The target was the cell division protein SepF.

Target sequence: MKKQAIEPTPTTPVISLQSVQKSSKVILVEPRAYAEAQDIAEHLKNKRSVVVNLQRIERDQGFRIIDFLSGTVYALGGDIQRVGTDIFLCAPENVEVAGSITEFISE

Starting antibody Fv, numbered sequentially along each chain: VH: EVKLQESGPSLVKPSQTLSLTCSVTGDSMTIGFWSWIRQFPGNRLEYMGFVTHFDVPFYNPSLKSRISITRDTSKNQYYLDLNSVTTEDTAVYYCANLHLGYWGQGTTVTVSS VL: DIELTQSPATLSVTPGNSVSISCRASQSLVHMLGIQLLFWYQQKSHESPRLLIKYAERLESGIPSRFSGSGSGTDFTLSINSVETEDLAVYFCQQSRGGSYTFGGGTKLEIK

Modelled complex:
């Protein structure tokens, strides 16, 4: 359980912004087709979290995406959880997700 | 049209490695789970595992120490290696992609002395 | 692993009559979007399995409408209205909800 991944730095070194952003990014996607789940899986493989909005996708395509991502997180050791109506968070193994927000707002 | 075709030996001796090839046409193995499934005498089906388009495998825990599933995108093929076989590994072996609803025709493998 | 229990193991029917095949899961197959990750396959002698029903209730393209799926959570049913002689086969349920995918033990449909 890691809360901080960035090494201490001296006062003068320049740390690449791209390197820091990669390690802390959360990716937001609104896929329109099943094939786009490839990109979601690639993000998870590279230890990036993805928030997936399936509200605007055809239902068959959304089903296929969930089916695929369910197996993908089992293979990678990650997790999927609902964070809103037809919106969910895919977290890689190294990311811990705490709390819940969307289901209680609806009630 | 996606087509999956198994190939490999039909007879393997105990303690050897069973190696099968699945040739895929009509799909460049992009998304989905490129799987191996076997069917024992008496019809029982067992999902053995898969490999993904980013080369991450998943293996049935009952086979984990003996199984390897890999692919070669230049040949559009994926493979099964099952080590240390016994007569209990005698089955019909299918390659499949269950997300696409495709199964190969199956290849019968007998493990016998 | 999620265990799937099919019943009956064998079923005999006169053509024109209807049948139902049960599949019970050891835990819920419901996932995001309310999807139910339960599938039905037909396997005729000397053939590979053919997908009939996906996501518990959705008929696969090209499958006759006499086939239907129903159920929710842990209890699922494949129904065949007005069975035809070509329906002689073994029927399997399969889940993709959790862990290693699993199949039911199969139900052999015999035609009288």
């Amino acid at each position: 359980m890691k809360k901080q991944a960035i090494e201490p730095t001296p006062t003068t070194p320049v740390i690449s912004l791209q390197s820091v952003q990669k390690s802390s990014k959360v990716i937001l996607v609104e896929p329109r087709a099943y094939a786009e789940a490839q990109d979601i899986a690639e993000h998870l493989k590279n230890k990036r979290s993805v928030v997936v909005n399936l509200q605007r996708i055809e239902r068959d395509q959304g089903f296929r995406i969930i089916d695929f991502l369910s197996g993908t997180v089992y293979a990678l050791g990650g997790d999927i959880q609902r964070v809103g109506t037809d919106i969910f968070l895919c977290a890689p193994e190294n990311v811990e997700v705490a709390g819940s927000i969307t289901e209680f707002i609806s009630e | 049209e996606v087509k999956l075709q198994e190939s490999g030996p039909s007879l393997v001796k105990p303690s050897q490695t069973l190696s099968l090839t699945c040739s895929v046409t009509g799909d460049s193995m992009t998304i989905g789970f490129w799987s191996w499934i076997r069917q024992f005498p008496g019809n029982r089906l067992e999902y053995m595992g898969f490999v993904t388009h980013f080369d991450v495998p998943f293996y049935n825990p009952s086979l984990k120490s003996r199984i390897s599933i890999t692919r070669d995108t230049s040949k559009n093929q994926y493979y099964l290696d099952l080590n240390s076989v016994t007569t209990e590994d005698t089955a019909v072996y299918y390659c499949a992609n269950l997300h696409l609803g495709y199964w190969g025709q199956g290849t019968t493998v007998t493990v016998s002395s | 692993d999620i265990e799937l229990t099919q019943s009956p193991a064998t079923l005999s029917v006169t053509p024109g009559n209807s049948v139902s095949i049960s599949c019970r899961a050891s835990q819920s197959l419901v996932h995001m979007l309310g999807i139910q990750l339960l599938f039905w396959y037909q396997q005729k002698s000397h053939e590979s399995p053919r997908l009939l029903i996906k996501y518990a209730e959705r008929l696969e393209s090209g499958i006759p409408s006499r086939f239907s799926g129903s159920g929710s959570g842990t209890d699922f049913t494949l129904s065949i209205n007005s069975v035809e002689t070509e329906d002689l086969a073994v029927y399997f349920c399969q889940q993709s909800r959790g862990g290693s995918y699993t199949f039911g033990g199969g139900t052999k449909l015999e035609i009288k």

All structures and changes in binding described here were predicted by computation, not measured.

The first mutant carried heavy-chain His99Leu, in CDR-H3. The histidine had hydrogen-bonded to target Tyr34 and rested against Asp67 and Phe68. This binder was predicted to fall far behind the reference, the best design so far and at this point the starting antibody. No reliable pose emerged. Leucine's side chain cannot hydrogen-bond, which probably made it a poor partner for this partly polar patch.

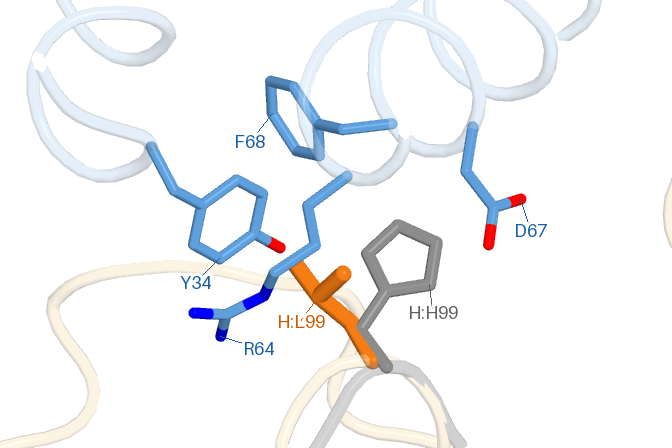
Heavy-chain His99Leu, overlaid on the starting pose near target Tyr34, Asp67 and Phe68, with the old side chain gray, the new one orange and target residues blue. Dashes in these pictures mark polar contacts in a single prediction; the text follows the consensus of the predictions, so the two can differ.

Heavy-chain Phe33Val shrank a CDR-H1 residue that lay against Phe68, Gly71 and Thr72 on a target helix. The edit was predicted to impair binding severely, and the complex could not be modelled with confidence. Glycine leaves a helix surface open for a broad ring to cover, and valine was probably too short to do so.

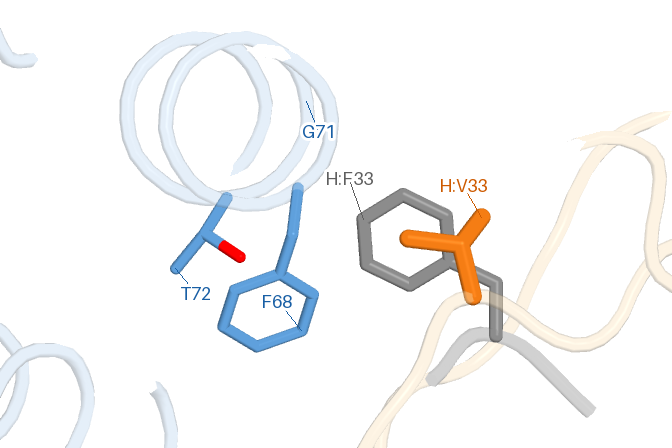
Heavy-chain Phe33Val beside target Phe68, Gly71 and Thr72.

Light-chain Ile35Met altered a CDR-L1 residue that touched target Phe63. With this edit, binding was expected to be poorer. Methionine reached Ile66 as well, and light-chain Leu33 and heavy-chain Phe54 picked up contacts. However, light-chain His31 lost target Ile66, Met32 lost Arg82, and Leu33 lost its backbone hydrogen bond to Arg59. The longer side chain may have unsettled its own loop.

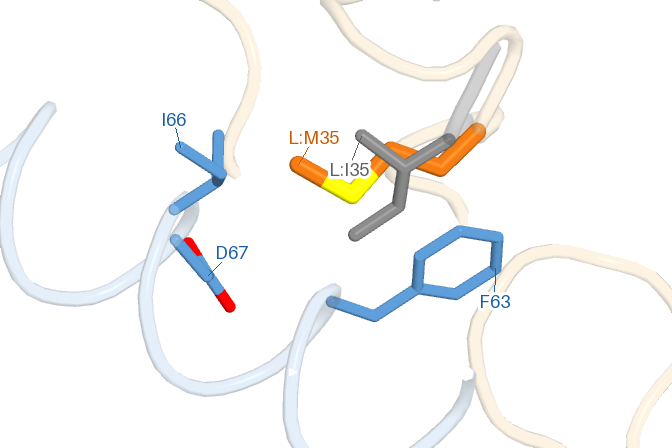
Light-chain Ile35Met near target Phe63, Ile66 and Asp67.

In the same loop, light-chain Met32Leu replaced a residue lying across target Ile66 and the strand residues Ile80, Gln81 and Arg82. This mutant outperformed the reference in predicted binding. Leucine kept Ile66 and Ile80 and traded Gln81 and Arg82 for Phe88, which light-chain Leu33 now touched too. A compact, branched side chain seemed to suit this hydrophobic patch between helix and sheet. The mutant became the reference, and Leu32 was carried forward.

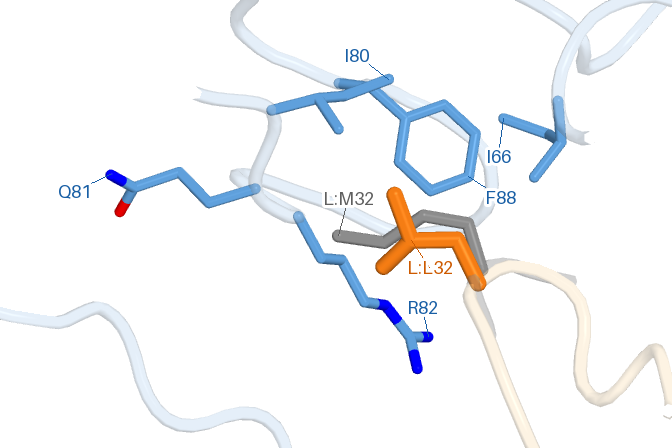
Light-chain Met32Leu among target Ile66, Ile80, Gln81, Arg82 and Phe88.

Heavy-chain Thr52His enlarged a CDR-H2 residue that had no consistent contact with the target. The edit was predicted to weaken binding, although histidine settled against target Phe68 and Thr72 and hydrogen-bonded to the latter. These gains did not explain the result. Fitting a ring there may have carried a cost in strain or lost hydration.

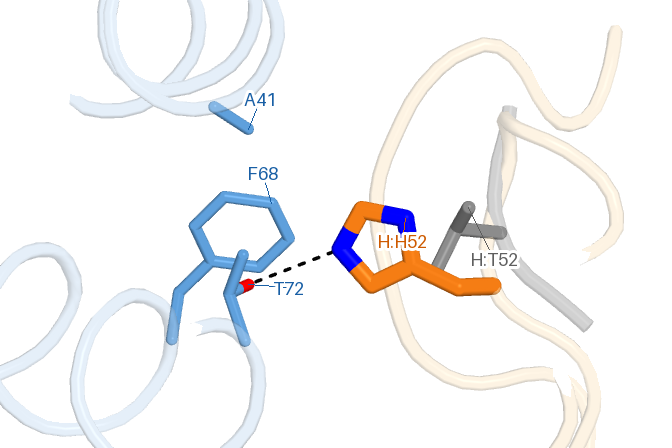
Heavy-chain Thr52His near target Ala41, Phe68 and Thr72.

Heavy-chain His99Leu was then made in the Leu32 background, where the histidine hydrogen-bonded to both target Tyr34 and Asp67 and leaned on Asp67 and Phe68. Binding was again expected to be much poorer. This time a pose was obtained: leucine preserved the packing but not the hydrogen bonds, and light-chain Ser96 also lost its bond to Asp67. Covering a carboxylate while removing its polar partners is generally costly, and probably was here.

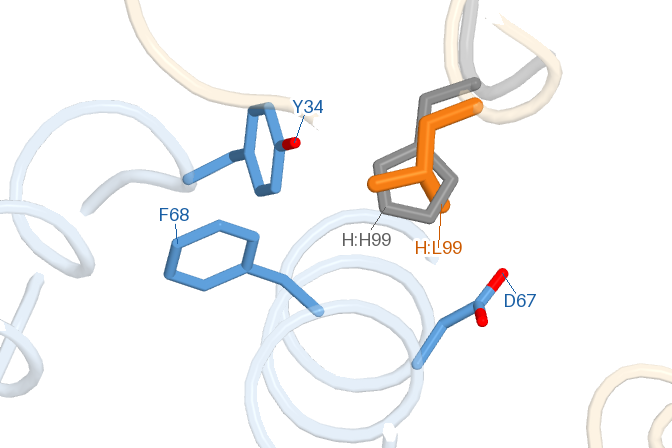
Heavy-chain His99Leu in the Leu32 background, beside target Tyr34, Asp67 and Phe68.

Light-chain Ile35Met was also revisited, with the isoleucine now touching both target Phe63 and Ile66. The mutant underperformed the reference in predicted binding. Methionine held the same partners, but light-chain His31 again lost Ile66, Leu33 lost Gly62, and heavy-chain Val56 shifted from Lys45 to Ala75. The recurring loss at His31 suggested that isoleucine supported the shape of CDR-L1 better.

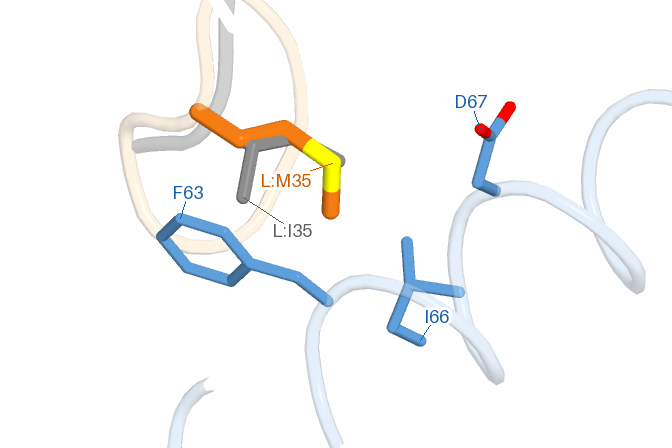
Light-chain Ile35Met in the Leu32 background, near target Phe63, Ile66 and Asp67.

Heavy-chain His53Gln changed a CDR-H2 residue that rested on Gln38, in the target helix bearing Tyr34. The edit was predicted to impair binding greatly. Glutamine formed a hydrogen bond to Gln38, but heavy-chain Val56 lost Lys45, light-chain His31 lost Ile66, and light-chain Ser96 lost its bond to Asp67. Losses so widely spread suggested that the whole antibody sat slightly differently.

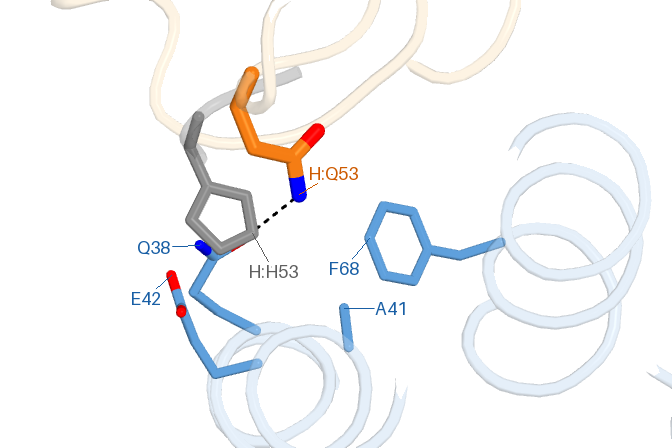
Heavy-chain His53Gln near target Gln38, Ala41, Glu42 and Phe68.

Heavy-chain His53Met put a nonpolar chain in place of the same ring on target Gln38. Binding was expected to be far poorer, and no dependable pose was found. Since polar and nonpolar flexible replacements both fared badly, the flat, rigid shape of histidine may have mattered more than polarity alone.

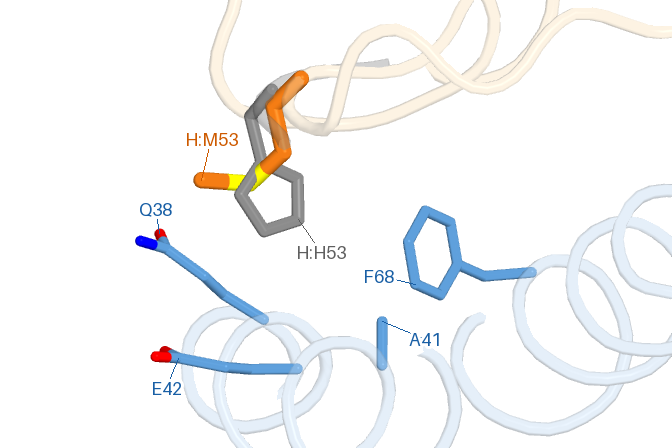
Heavy-chain His53Met near target Gln38, Ala41, Glu42 and Phe68.

Light-chain Gly99Arg added a long, charged side chain in CDR-L3, where glycine had only grazed target Tyr74. This binder was predicted to do much worse than the reference, and its placement was uncertain. So slight an original contact explained little. Arginine may have lacked room, or the loop may have needed the backbone freedom of glycine.

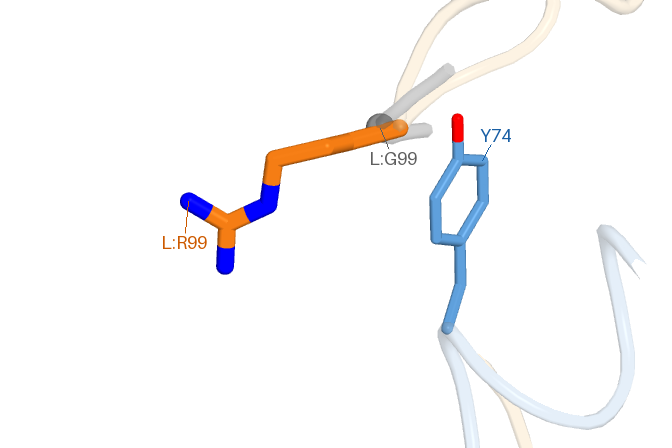
Light-chain Gly99Arg beside target Tyr74.

Light-chain Ser96Glu, also in CDR-L3, replaced a hydroxyl that hydrogen-bonded to target Asp67. The edit was predicted to damage binding badly and left no trustworthy pose. It probably exchanged a small hydrogen-bond donor for a larger group whose negative charge repelled the aspartate.

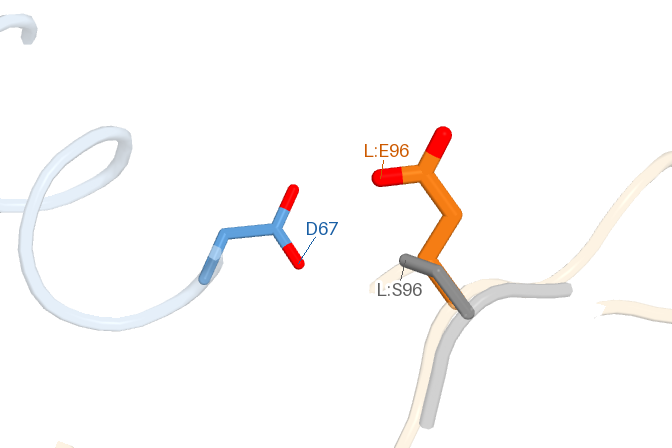
Light-chain Ser96Glu beside target Asp67.

Heavy-chain Ile31Asn made a CDR-H1 residue polar where it had touched target Tyr34, Ala35, Ala37, Gln38 and Phe68. With this edit, binding was expected to be comparable. Asparagine retained only Tyr34 and Gln38, but it hydrogen-bonded to Gln38, as heavy-chain His53 now did too. Polar gains apparently offset the lost packing. The reference kept Ile31.

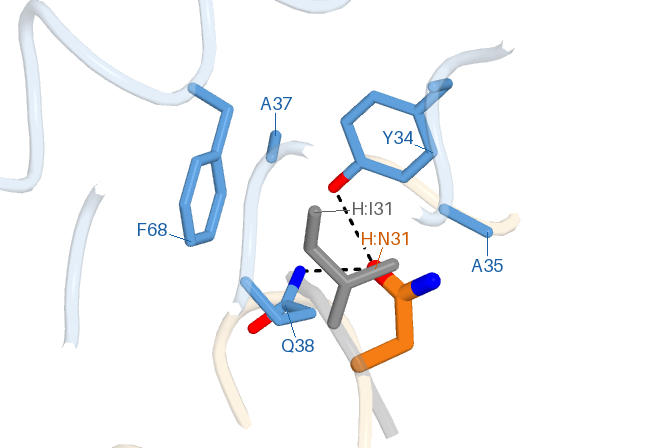
Heavy-chain Ile31Asn among target Tyr34, Ala35, Ala37, Gln38 and Phe68.

Heavy-chain Phe54Trp enlarged a CDR-H2 ring that sat against target Ala41, Lys45 and Leu76. The mutant trailed the reference in predicted binding. Tryptophan kept Ala41 and Lys45 but exchanged Leu76 for Thr72. Light-chain Arg58 gained packing on Asp60, while heavy-chain Ile31 and Val56 and light-chain His31 each lost contact with a target partner. The larger ring probably fitted less well between the target's helices and nudged the antibody aside.

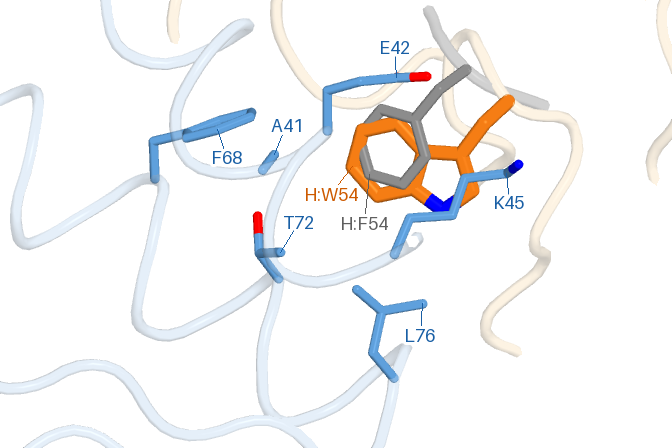
Heavy-chain Phe54Trp near target Ala41, Lys45, Thr72 and Leu76.

Light-chain Tyr55Phe removed the hydroxyl from a CDR-L2 residue that, in the starting complex, lay against target Phe63 and Asp67 and hydrogen-bonded to Asp67. The edit was predicted to impair binding sharply, and no convincing pose remained. Because the ring was preserved, the result pointed to the hydroxyl, plausibly as another polar partner for the aspartate.

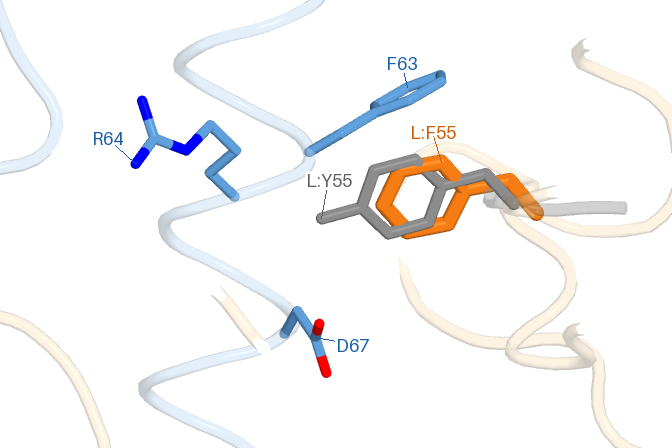
Light-chain Tyr55Phe near target Phe63, Arg64 and Asp67.

Heavy-chain Leu100Ile moved the branch point of a CDR-H3 side chain that only brushed target Arg64. Binding was expected to stay about the same. Isoleucine made equally marginal contact, and neighbouring heavy-chain His99 lost its hydrogen bond to Asp67, so that particular bond appeared dispensable. The edit was not carried forward.

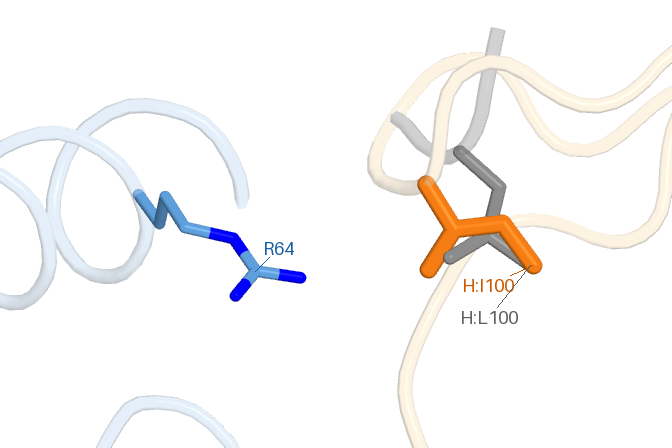
Heavy-chain Leu100Ile beside target Arg64.

Light-chain His31Phe replaced a CDR-L1 residue that touched target Ile66 and hydrogen-bonded to Ser70. This binder was predicted to underperform the reference by a wide margin, and could not be placed reliably. Phenylalanine offered a ring, but a larger one without polar atoms, so it probably left Ser70 unpaired or crowded the site.

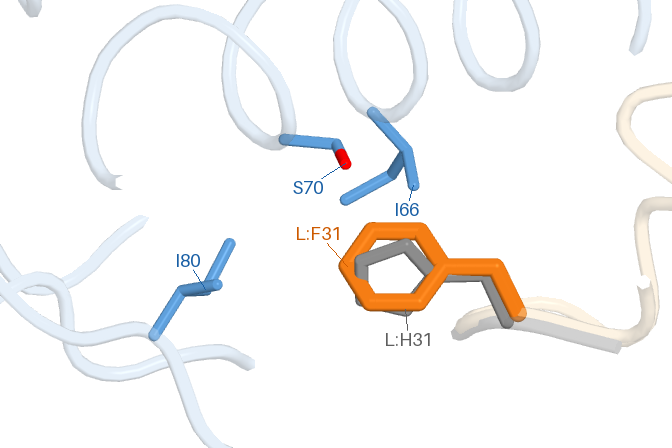
Light-chain His31Phe near target Ile66, Ser70 and Ile80.

Heavy-chain His99Tyr returned to the histidine that bridged target Tyr34 and Asp67 and lay against Phe68. The edit was predicted to weaken binding greatly, with no credible pose. Tyrosine can hydrogen-bond, but its hydroxyl sits much farther from the backbone. Together with the leucine results, this suggested that the site needed both the polarity and the compact size of histidine.

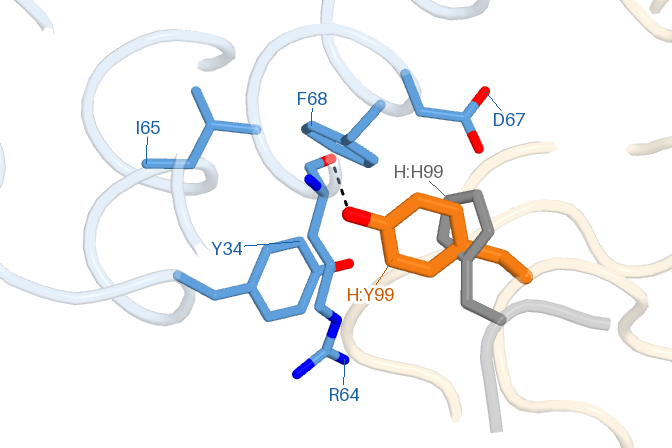
Heavy-chain His99Tyr among target Tyr34, Arg64, Asp67 and Phe68.

Heavy-chain Pro57Ile changed a CDR-H2 residue that scarcely reached target Ala75. With this edit, binding was expected to be far better. Isoleucine itself still hardly touched Ala75, and the differences lay elsewhere in the heavy chain. Gly32 and Asp55 gained backbone hydrogen bonds to target Gln38 and Lys45, respectively, and Phe54 reached Asp39. Meanwhile, Ile31 let go of Ala37 and Phe68, and His53 of Gln38. Removing proline's backbone constraint probably let CDR-H2 and its neighbours settle differently along that target helix. This mutant became the reference.

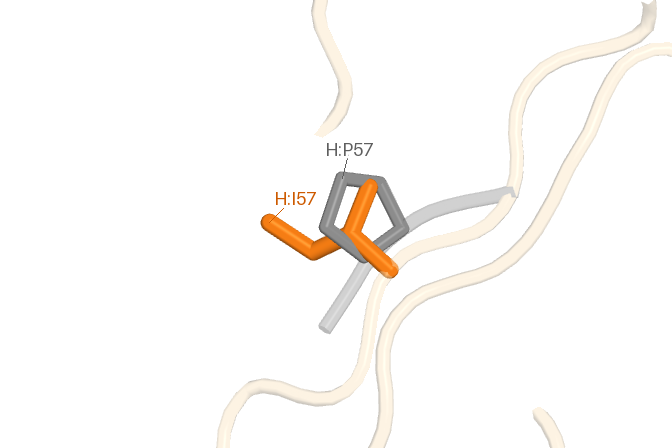
Heavy-chain Pro57Ile, with no target residue close enough to be drawn.

The best design overall combined light-chain Met32Leu with heavy-chain Pro57Ile. It was predicted to bind far better than the starting antibody, and its interface was modelled with confidence.

Final sequence: VH: EVKLQESGPSLVKPSQTLSLTCSVTGDSMTIGFWSWIRQFPGNRLEYMGFVTHFDVIFYNPSLKSRISITRDTSKNQYYLDLNSVTTEDTAVYYCANLHLGYWGQGTTVTVSS VL: DIELTQSPATLSVTPGNSVSISCRASQSLVHLLGIQLLFWYQQKSHESPRLLIKYAERLESGIPSRFSGSGSGTDFTLSINSVETEDLAVYFCQQSRGGSYTFGGGTKLEIK

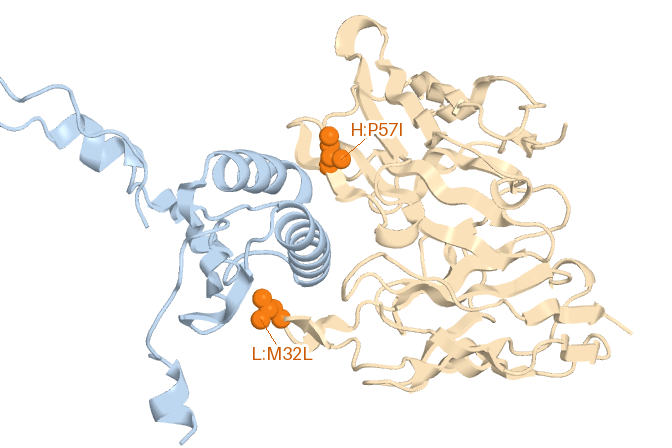
The whole final complex, with the target pale blue, the binder pale orange and the side chains that differ from the start shown as orange spheres.

Taken together, the predictions favored precisely sized polar groups around target Tyr34, Asp67 and Ser70: histidine at heavy-chain 99 and light-chain 31, serine at light-chain 96 and tyrosine at light-chain 55. That tyrosine lay against Phe63 and Arg64 in the final model without its bond to Asp67, so the role of its hydroxyl remained uncertain.

Beside this polar core, they favored branched hydrophobic residues in CDR-L1, with Leu32, Leu33 and Ile35 covering target Phe63, Ile66, Ile80 and Phe88. Light-chain Arg58 added a salt bridge to Asp60, although neither it nor Leu33 was varied. In the heavy chain, the preference was for phenylalanine at 33, over target Phe68 and Gly71, and at 54, along the helix bearing Gln38 and Lys45. Isoleucine was preferred to proline at heavy-chain 57, apparently because it allowed backbone hydrogen bonds to that helix. Heavy-chain 31 tolerated asparagine, and heavy-chain 100 tolerated isoleucine.

The predictions argued against removing polar groups or adding negative charge near Asp67, shrinking heavy-chain Phe33, replacing heavy-chain His53 with a flexible chain, and using methionine at light-chain 32 or 35. They also disfavored the bulkier residues tried at heavy-chain 52, 54 and 99 and light-chain 99. A new contact at the edited residue did not by itself improve predicted binding, which seemed to depend on how well the surrounding loops still fitted the target.